Interviewer: A methionine sits amid the helical site on our target, the antitoxin VbhA domain-containing protein from Gammaproteobacteria.

The target sequence is: MATKPKKPLVNPTPAIRNTDQRKNDLIVEMTDQAYMDGASHEEVGELQQQIKNGTYSSGDWERKVASWY

The starting nanobody is: QVQLVESGGGLVQAGGSLRLSCAASGSTLSINNMGWYRQAPGKQRDFLAVINRGGITYYADSVKGRFTISRDNAKNTAYLQMNSLKVEDTAVYYCAAQTVGRNRRIYWGQGTQVTVSS

Modelled complex:
Amino acid sequence: MATKPKKPLVNPTPAIRNTDQRKNDLIVEMTDQAYMDGASHEEVGELQQQIKNGTYSSGDWERKVASWY
Amino acid sequence: QVQLVESGGGLVQAGGSLRLSCAASGSTLSINNMGWYRQAPGKQRDFLAVINRGGITYYADSVKGRFTISRDNAKNTAYLQMNSLKVEDTAVYYCAAQTVGRNRRIYWGQGTQVTVSS
């Protein structure tokens, strides 16, 4: 299961905060989409980690979702 | 576009039951999956359950066995039967509908308050 959202950074540079904010926004959006697609908690956690570590691919996610039908 | 209206919320004592309804209108032929979320004050929105057009369901562990999602495709309506309610189930409950296709999007209802008293 995915852990808590990334903690706010104390006094981060603006560029670092903007990058973290974009990842956090994507995590929220894709978490909602993934649950509605029927993903398990484990699959949602894996997706969140892929977004955090920069390996997320929408094409890979769409192929996974398609395989469930 | 799709509009969702929840109903059935209210005050209920712990151990009790409620049935929520979510009626969809607008471009309802585009709706694929329907689901329920909830949000308590100061917390992130939590996924509860989803149901596809064929009746296949998934549940969050926190409500599995107590909550049941169902749908009536002819009425474009989803339901959430909530049994054995606990004070921690107190929240605003939101219906969600996901459209078909690669550019699928989620439409949200306005929310209905559920308050569980001890």
């Amino acid at each position: 299961m995915a852990t808590k959202p990334k903690k706010p950074l104390v006094n981060p540079t603006p560029a670092i905060r903007n990058t973290d904010q974009r990842k956090n926004d994507l995590i929220v959006e894709m978490t909602d989409q993934a649950y509605m697609d029927g993903a398990s908690h484990e699959e949602v956690g894996e997706l969140q980690q892929q977004i955090k570590n920069g390996t997320y691919s929408s094409g890979d996610w769409e192929r996974k979702v398609a395989s469930w039908y | 576009q799709v509009q969702l209206v929840e109903s059935g919320g209210g005050l209920v004592q712990a151990g009790g039951s409620l049935r929520l309804s979510c009626a969809a209108s607008g471009s309802t032929l585009s709706i694929n999956n329907m689901g329920w979320y909830r949000q308590a004050p100061g917390k992130q929105r939590d996924f509860l359950a989803v149901i596809n057009r064929g009746g296949i369901t998934y549940y969050a562990d926190s409500v599995k066995g107590r909550f049941t999602i169902s749908r009536d495709n002819a009425k474009n309506t989803a339901y959430l039967q909530m049994n054995s309610l606990k004070v921690e189930d107190t929240a605003v409950y939101y219906c969600a509908a996901q459209t078909v296709g690669r550019n699928r999007r989620i439409y949200w209802g306005q929310g209905t308050q559920v308050t569980v008293s001890s």

How do they meet?

Designer: All structures and binding outcomes here are computed, not measured. Numbering runs sequentially along each chain. The binder's Tyr37, Val50, Ala96, Gln98 and Ile106 surround that methionine, target Met36, while binder Asn33 hydrogen-bonds to its backbone. Binder Arg45 forms a salt bridge with target Asp32, and binder Arg104 with target Asp37 and Glu62. Each variant is compared with the parent sequence, the best design so far.

Interviewer: Tell me whether Val50→Leu + Arg104→Ser affects binding.

Designer: It seems to: predicted binding weakens sharply. In the parent, CDR2's Val50 rests against target Met36, and CDR3's Arg104 adds a backbone hydrogen bond with target Gln33 to its salt bridges. The variant has no reliable placement. Losing the charge is a plausible cause, though the larger leucine may contribute.

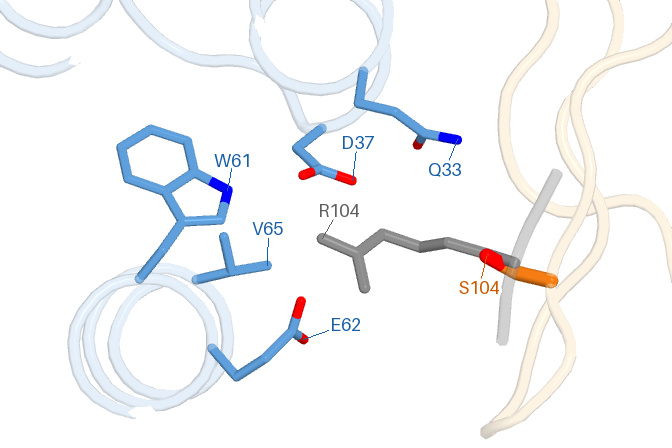
Arg104→Ser on the parent's pose, with the old side chain gray, the new one orange, and target residues including Gln33, Asp37 and Glu62 blue. These views use one predicted model apiece and draw its polar contacts as dashes; the text counts only contacts that most of the models share.

Interviewer: Verdict on Asn52→Lys + Tyr58→Gln?

Designer: Beneficial, by prediction, so this becomes the parent sequence. In CDR2, Asn52 has no steady partner, whereas lysine grazes target Asp37 and Gly38. Position 58 trades packing against target Gly38 for a hydrogen bond to its backbone. Glycine leaves its backbone accessible, which may suit a polar partner.

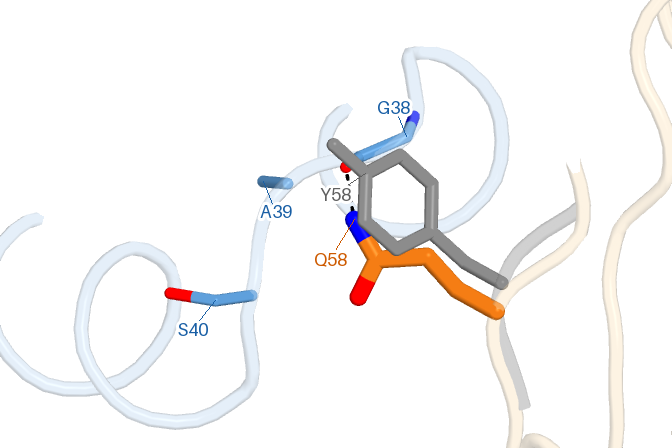
Tyr58→Gln beside target Gly38, Ala39 and Ser40.

Interviewer: Does Asn33→Ser + Ala97→Thr improve on the parent?

Designer: No, modelled binding declines steeply. CDR1's Ser33 keeps the bond to target Met36's backbone, and CDR3's position 97 still only brushes that residue. Binder Gln58 switches from target Gly38 to Ala39, and new bonds reach target Tyr69 and His41. These contacts don't explain the decline.

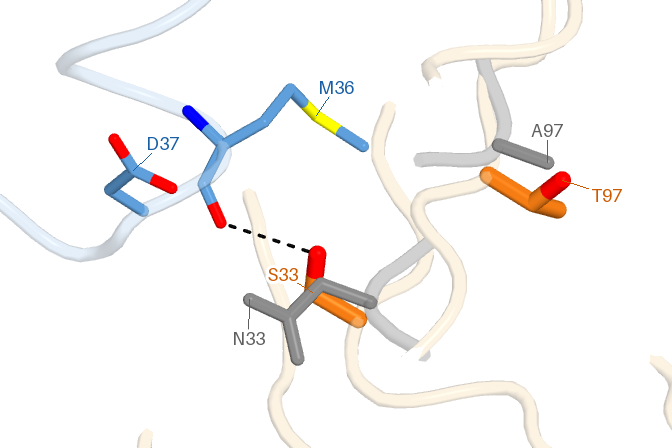
Asn33→Ser + Ala97→Thr near target Met36 and Asp37.

Interviewer: Should Lys52→Ile + Gln58→Leu be considered a downgrade?

Designer: Yes, a large predicted downgrade, with no dependable pose. These hydrophobic side chains remove the positive charge near target Asp37 and the hydrogen-bond donor for target Gly38. Either loss could matter.

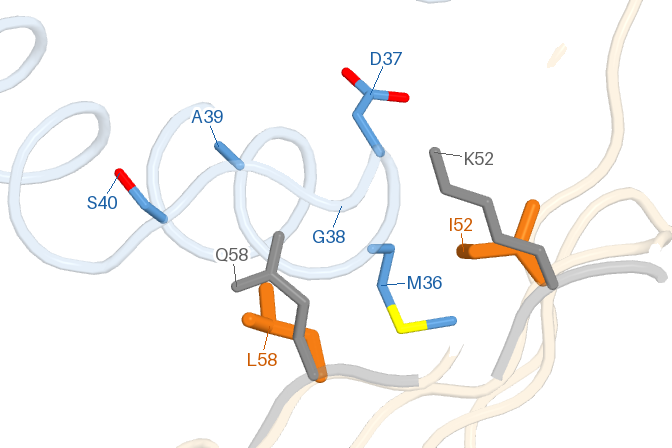
Lys52→Ile + Gln58→Leu on the parent's pose, near target Asp37, Gly38 and Ala39.

Interviewer: Does Gly35→Ile + Gln98→Lys affect binding?

Designer: Apparently: computed binding is far weaker, and no convincing complex emerges. The parent's Gly35, in CDR1, lies just within reach of target Met36, while CDR3's Gln98 presses on it and hydrogen-bonds to target Gln33 and Asp37. Isoleucine may crowd the methionine, and lysine cannot both donate and accept hydrogen bonds as an amide does.

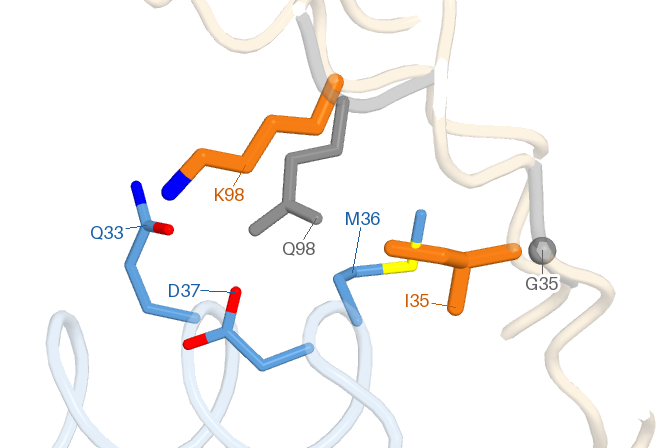
Gly35→Ile + Gln98→Lys on the parent's pose, with target Gln33, Met36 and Asp37.

Interviewer: Your verdict on Lys52→Asn + Gln58→Lys + Val100→Gly?

Designer: Neutral in the prediction, so the parent stays. In a shifted pose, Lys58 keeps the bond to target Gly38 and adds packing there. Position 52 exchanges faint contact with target Asp37 and Gly38 for faint contact with Tyr69. CDR3's position 100 has no steady partner either way.

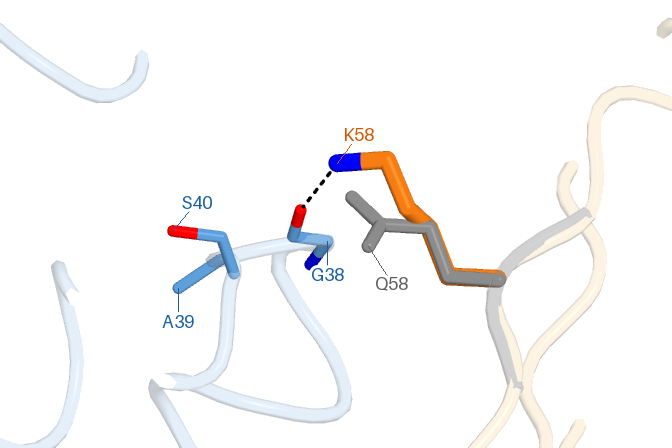
Gln58→Lys near target Gly38, Ala39 and Ser40, with the parent laid onto the new pose.

Interviewer: Is binding better with Asn32→Lys + Asn33→Thr?

Designer: No, it is predicted to fall greatly. CDR1's position 32 turns a light touch on target Tyr69 into a hydrogen bond, but Thr33 leans on target Met36 instead of bonding to its backbone. The pose moves, binder Val50 leaves that methionine, and binder Gln58 slides from target Gly38 toward His41. The new bonds apparently don't compensate.

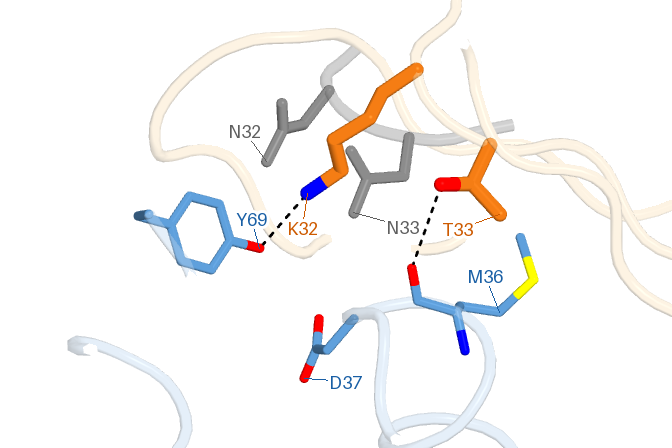
Asn32→Lys + Asn33→Thr with target Met36, Asp37 and Tyr69.

Interviewer: Is Gln58→Ile + Ala97→Ile + Arg104→Tyr a step down?

Designer: Yes, a modelled step down, with an altered pose. Ile58 lies against target Gly38 without the hydrogen bond, and position 97 still skims target Met36. Tyr104 finds no steady partner, so the salt bridges to target Asp37 and Glu62 disappear, probably part of the cost.

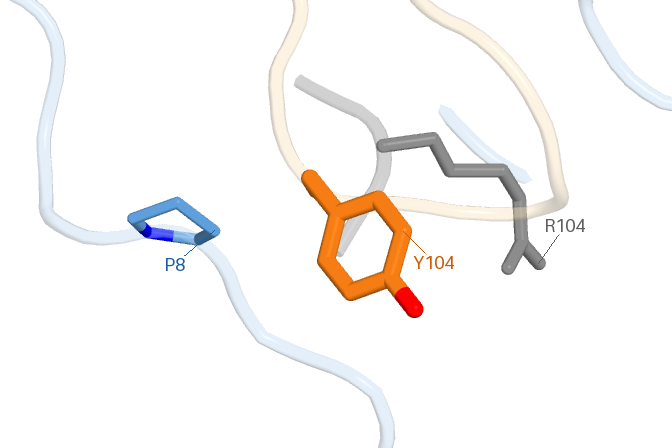
Arg104→Tyr with target Pro8, the parent laid onto the new pose.

Interviewer: Tell me whether Met34→Ile + Ala97→Trp changes binding.

Designer: It seems to: expected binding weakens. CDR1's position 34 and CDR3's 97 hardly reach target Met36, before or after. Binder Gln58 moves its bond from target Gly38 to Ala39, while binder Tyr59 and Arg104 gain contacts. The contacts offer no clear cause.

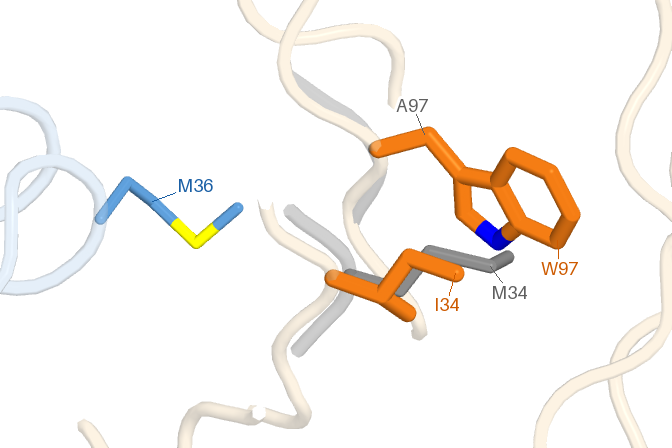
Met34→Ile + Ala97→Trp near target Met36, with the parent laid onto the new pose.

Interviewer: Verdict on Gln58→Leu + Ile106→Leu?

Designer: Detrimental, as modelled. Leu58 gives up the bond to target Gly38 and settles against target Tyr35 and Ser40. CDR3's Ile106 spans target Asp32, Gln33 and Met36, but leucine retains only Met36. Despite gains elsewhere, the lost bond or the different branching may hurt.

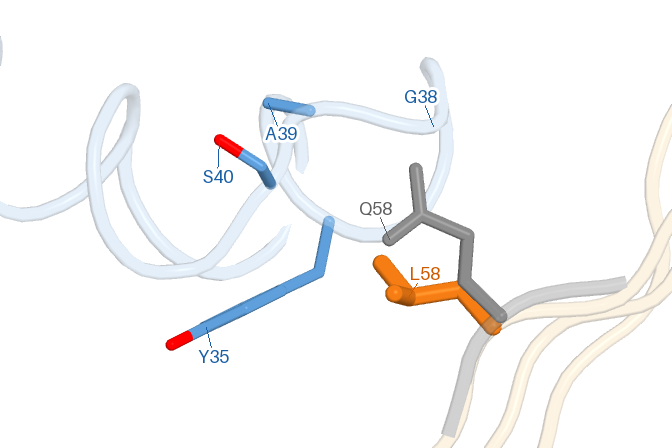
Gln58→Leu among target Tyr35, Gly38 and Ser40.

Interviewer: Compared with the parent, does Met34→Leu + Gln58→Lys + Arg105→Ile bind better?

Designer: Yes, predicted binding improves, and this becomes the parent sequence. Lys58 keeps the bond to target Gly38 and adds packing. Position 34 still only grazes target Met36, as CDR3's 105 does target Gln33. New hydrogen bonds join binder Asn33 to target Tyr69, and binder Lys52 and Gln98 to the backbones of target Asp37 and Gln33, respectively. Lys58 also appears in the neutral variant, so it cannot take sole credit.

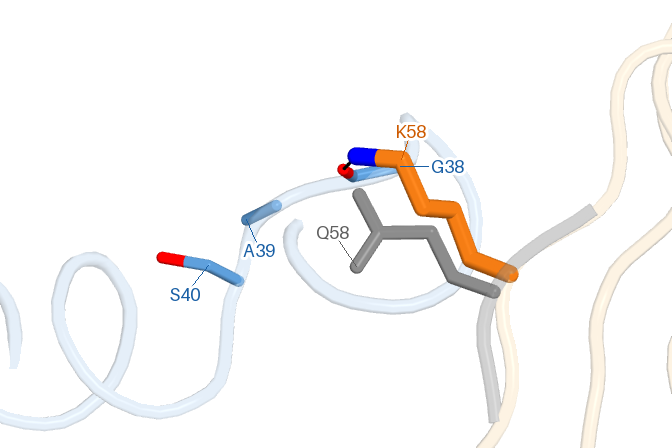
Gln58→Lys beside target Gly38, Ala39 and Ser40.

Interviewer: Does Ala96→Ser + Ala97→Gly + Gln98→Phe count as a downgrade?

Designer: Yes, a computed downgrade. CDR3's positions 96 and 97 meet target Met36 much as before. Phe98 covers target Gln33, Met36 and Asp37 but cannot make glutamine's hydrogen bonds. The pose shifts, binder Val100 reaches target Tyr69, and binder Arg104 loses its bridge to target Glu62. Packing seems a poor replacement for this polar network.

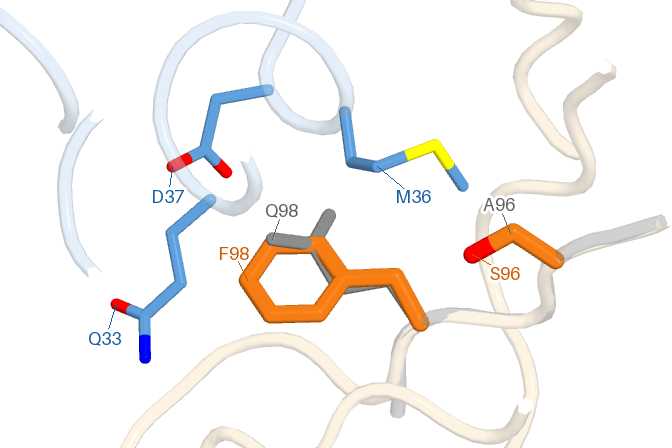
Ala96→Ser + Gln98→Phe near target Gln33, Met36 and Asp37, with the parent laid onto the new pose.

Interviewer: Does Asn32→Tyr + Lys58→Tyr + Ile106→Leu make a difference?

Designer: It appears to: predicted binding drops sharply, leaving no trustworthy pose. In the parent, these positions respectively brush target Tyr69, bond to Gly38 and cover the helix around Gln33. Tyr58 and Leu106 each allow a pose in earlier designs, so Tyr32 or the combination may be responsible.

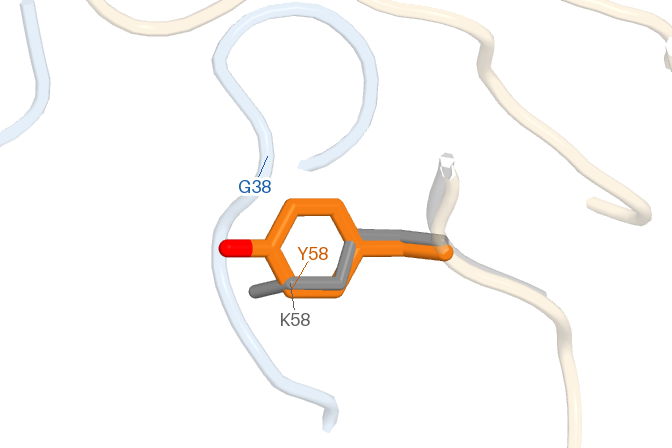
Lys58→Tyr on the parent's pose, beside target Gly38.

Interviewer: And the verdict on Gly35→Ser + Lys58→Glu?

Designer: Strongly detrimental in the prediction, with no credible placement. Glutamate cannot donate lysine's hydrogen bond to target Gly38, and it brings negative charge toward an acidic site. Serine adds bulk near target Met36. Either substitution could be at fault.

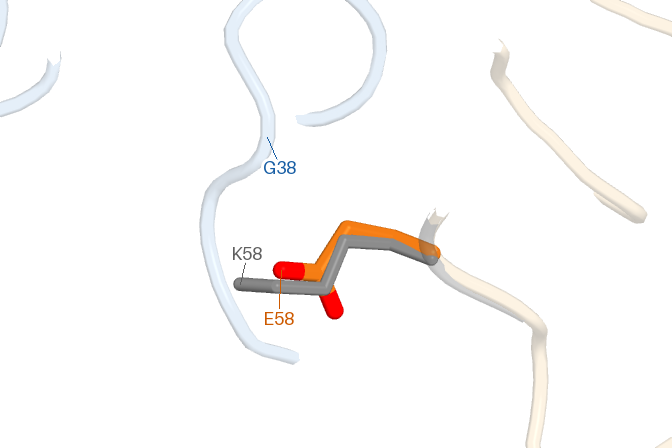
Lys58→Glu on the parent's pose, beside target Gly38.

Interviewer: Does Ala96→Tyr + Ile106→Thr improve binding?

Designer: No, modelled binding declines severely, and the pose is uncertain. Both parent residues line the pocket for target Met36. Tyrosine may overfill it, while threonine offers less hydrophobic surface to the target helix.

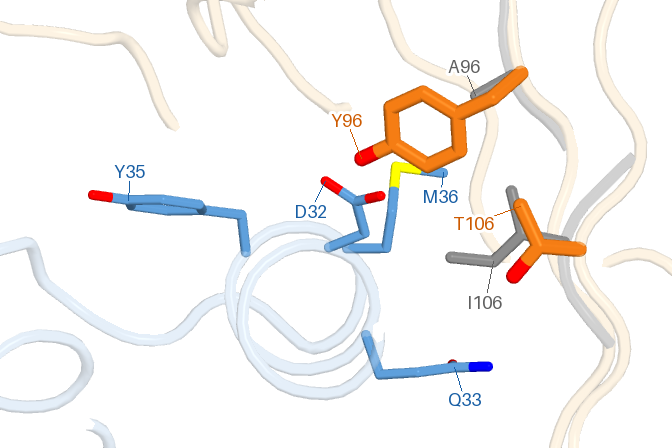
Ala96→Tyr + Ile106→Thr on the parent's pose, with target Asp32, Gln33, Tyr35 and Met36.

Interviewer: Should we consider Lys52→Leu + Arg104→Phe a downgrade?

Designer: Yes, a large one by prediction. Leu52 loses the bond to target Asp37's backbone. Phe104 rests against target Gln33, Glu62 and Val65 but forms no salt bridges. As the pose shifts, binder Asn33 and Gln98 lose their bonds to target Tyr69 and Gln33, respectively. This acidic surface probably prefers the positive side chains.

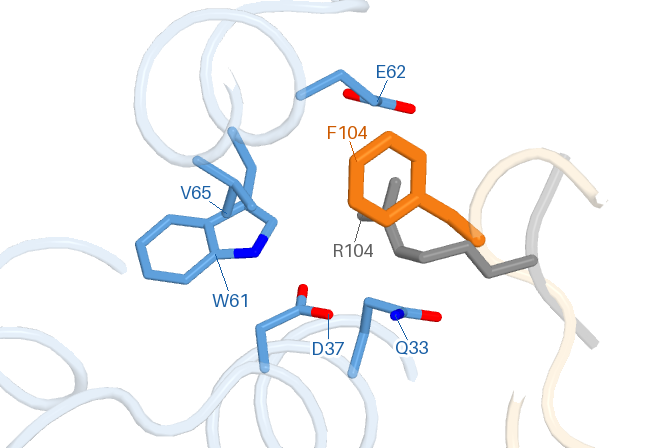
Arg104→Phe among target Gln33, Asp37, Glu62 and Val65.

Interviewer: Which design comes out best?

Designer: The one carrying Met34→Leu + Asn52→Lys + Tyr58→Lys + Arg105→Ile relative to the start. Its predicted binding is far better than the starting nanobody's, with moderate confidence in the interface.

Its sequence is: QVQLVESGGGLVQAGGSLRLSCAASGSTLSINNLGWYRQAPGKQRDFLAVIKRGGITKYADSVKGRFTISRDNAKNTAYLQMNSLKVEDTAVYYCAAQTVGRNRIIYWGQGTQVTVSS

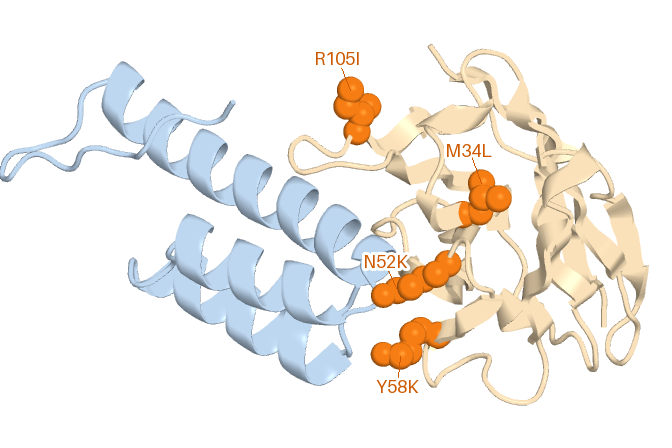
The final complex, with the target pale blue, the binder pale orange, and side chains that differ from the start as orange spheres.

Interviewer: What does this target want from a binder?

Designer: The predictions favor a snug pocket for target Met36, built from binder Tyr37, Val50, Ala96, Gln98 and Ile106, with Gly35 left small. Around it, they favor amides at binder positions 33 and 98 for hydrogen bonding, arginine at 104 for target Asp37 and Glu62, and lysines at 52 and 58 for the backbone of target Asp37 and Gly38. The binder's framework supplies support that no variant tests: Tyr37, Arg45 and Trp108 meet target Asp32, and Phe47 meets target Tyr35.

Because the substitutions come in groups, each preference is an inference. Taken together, the predictions disfavor crowding the methionine pocket, adding negative charge near this acidic site, and exchanging hydrogen bonds or salt bridges for hydrophobic contact alone.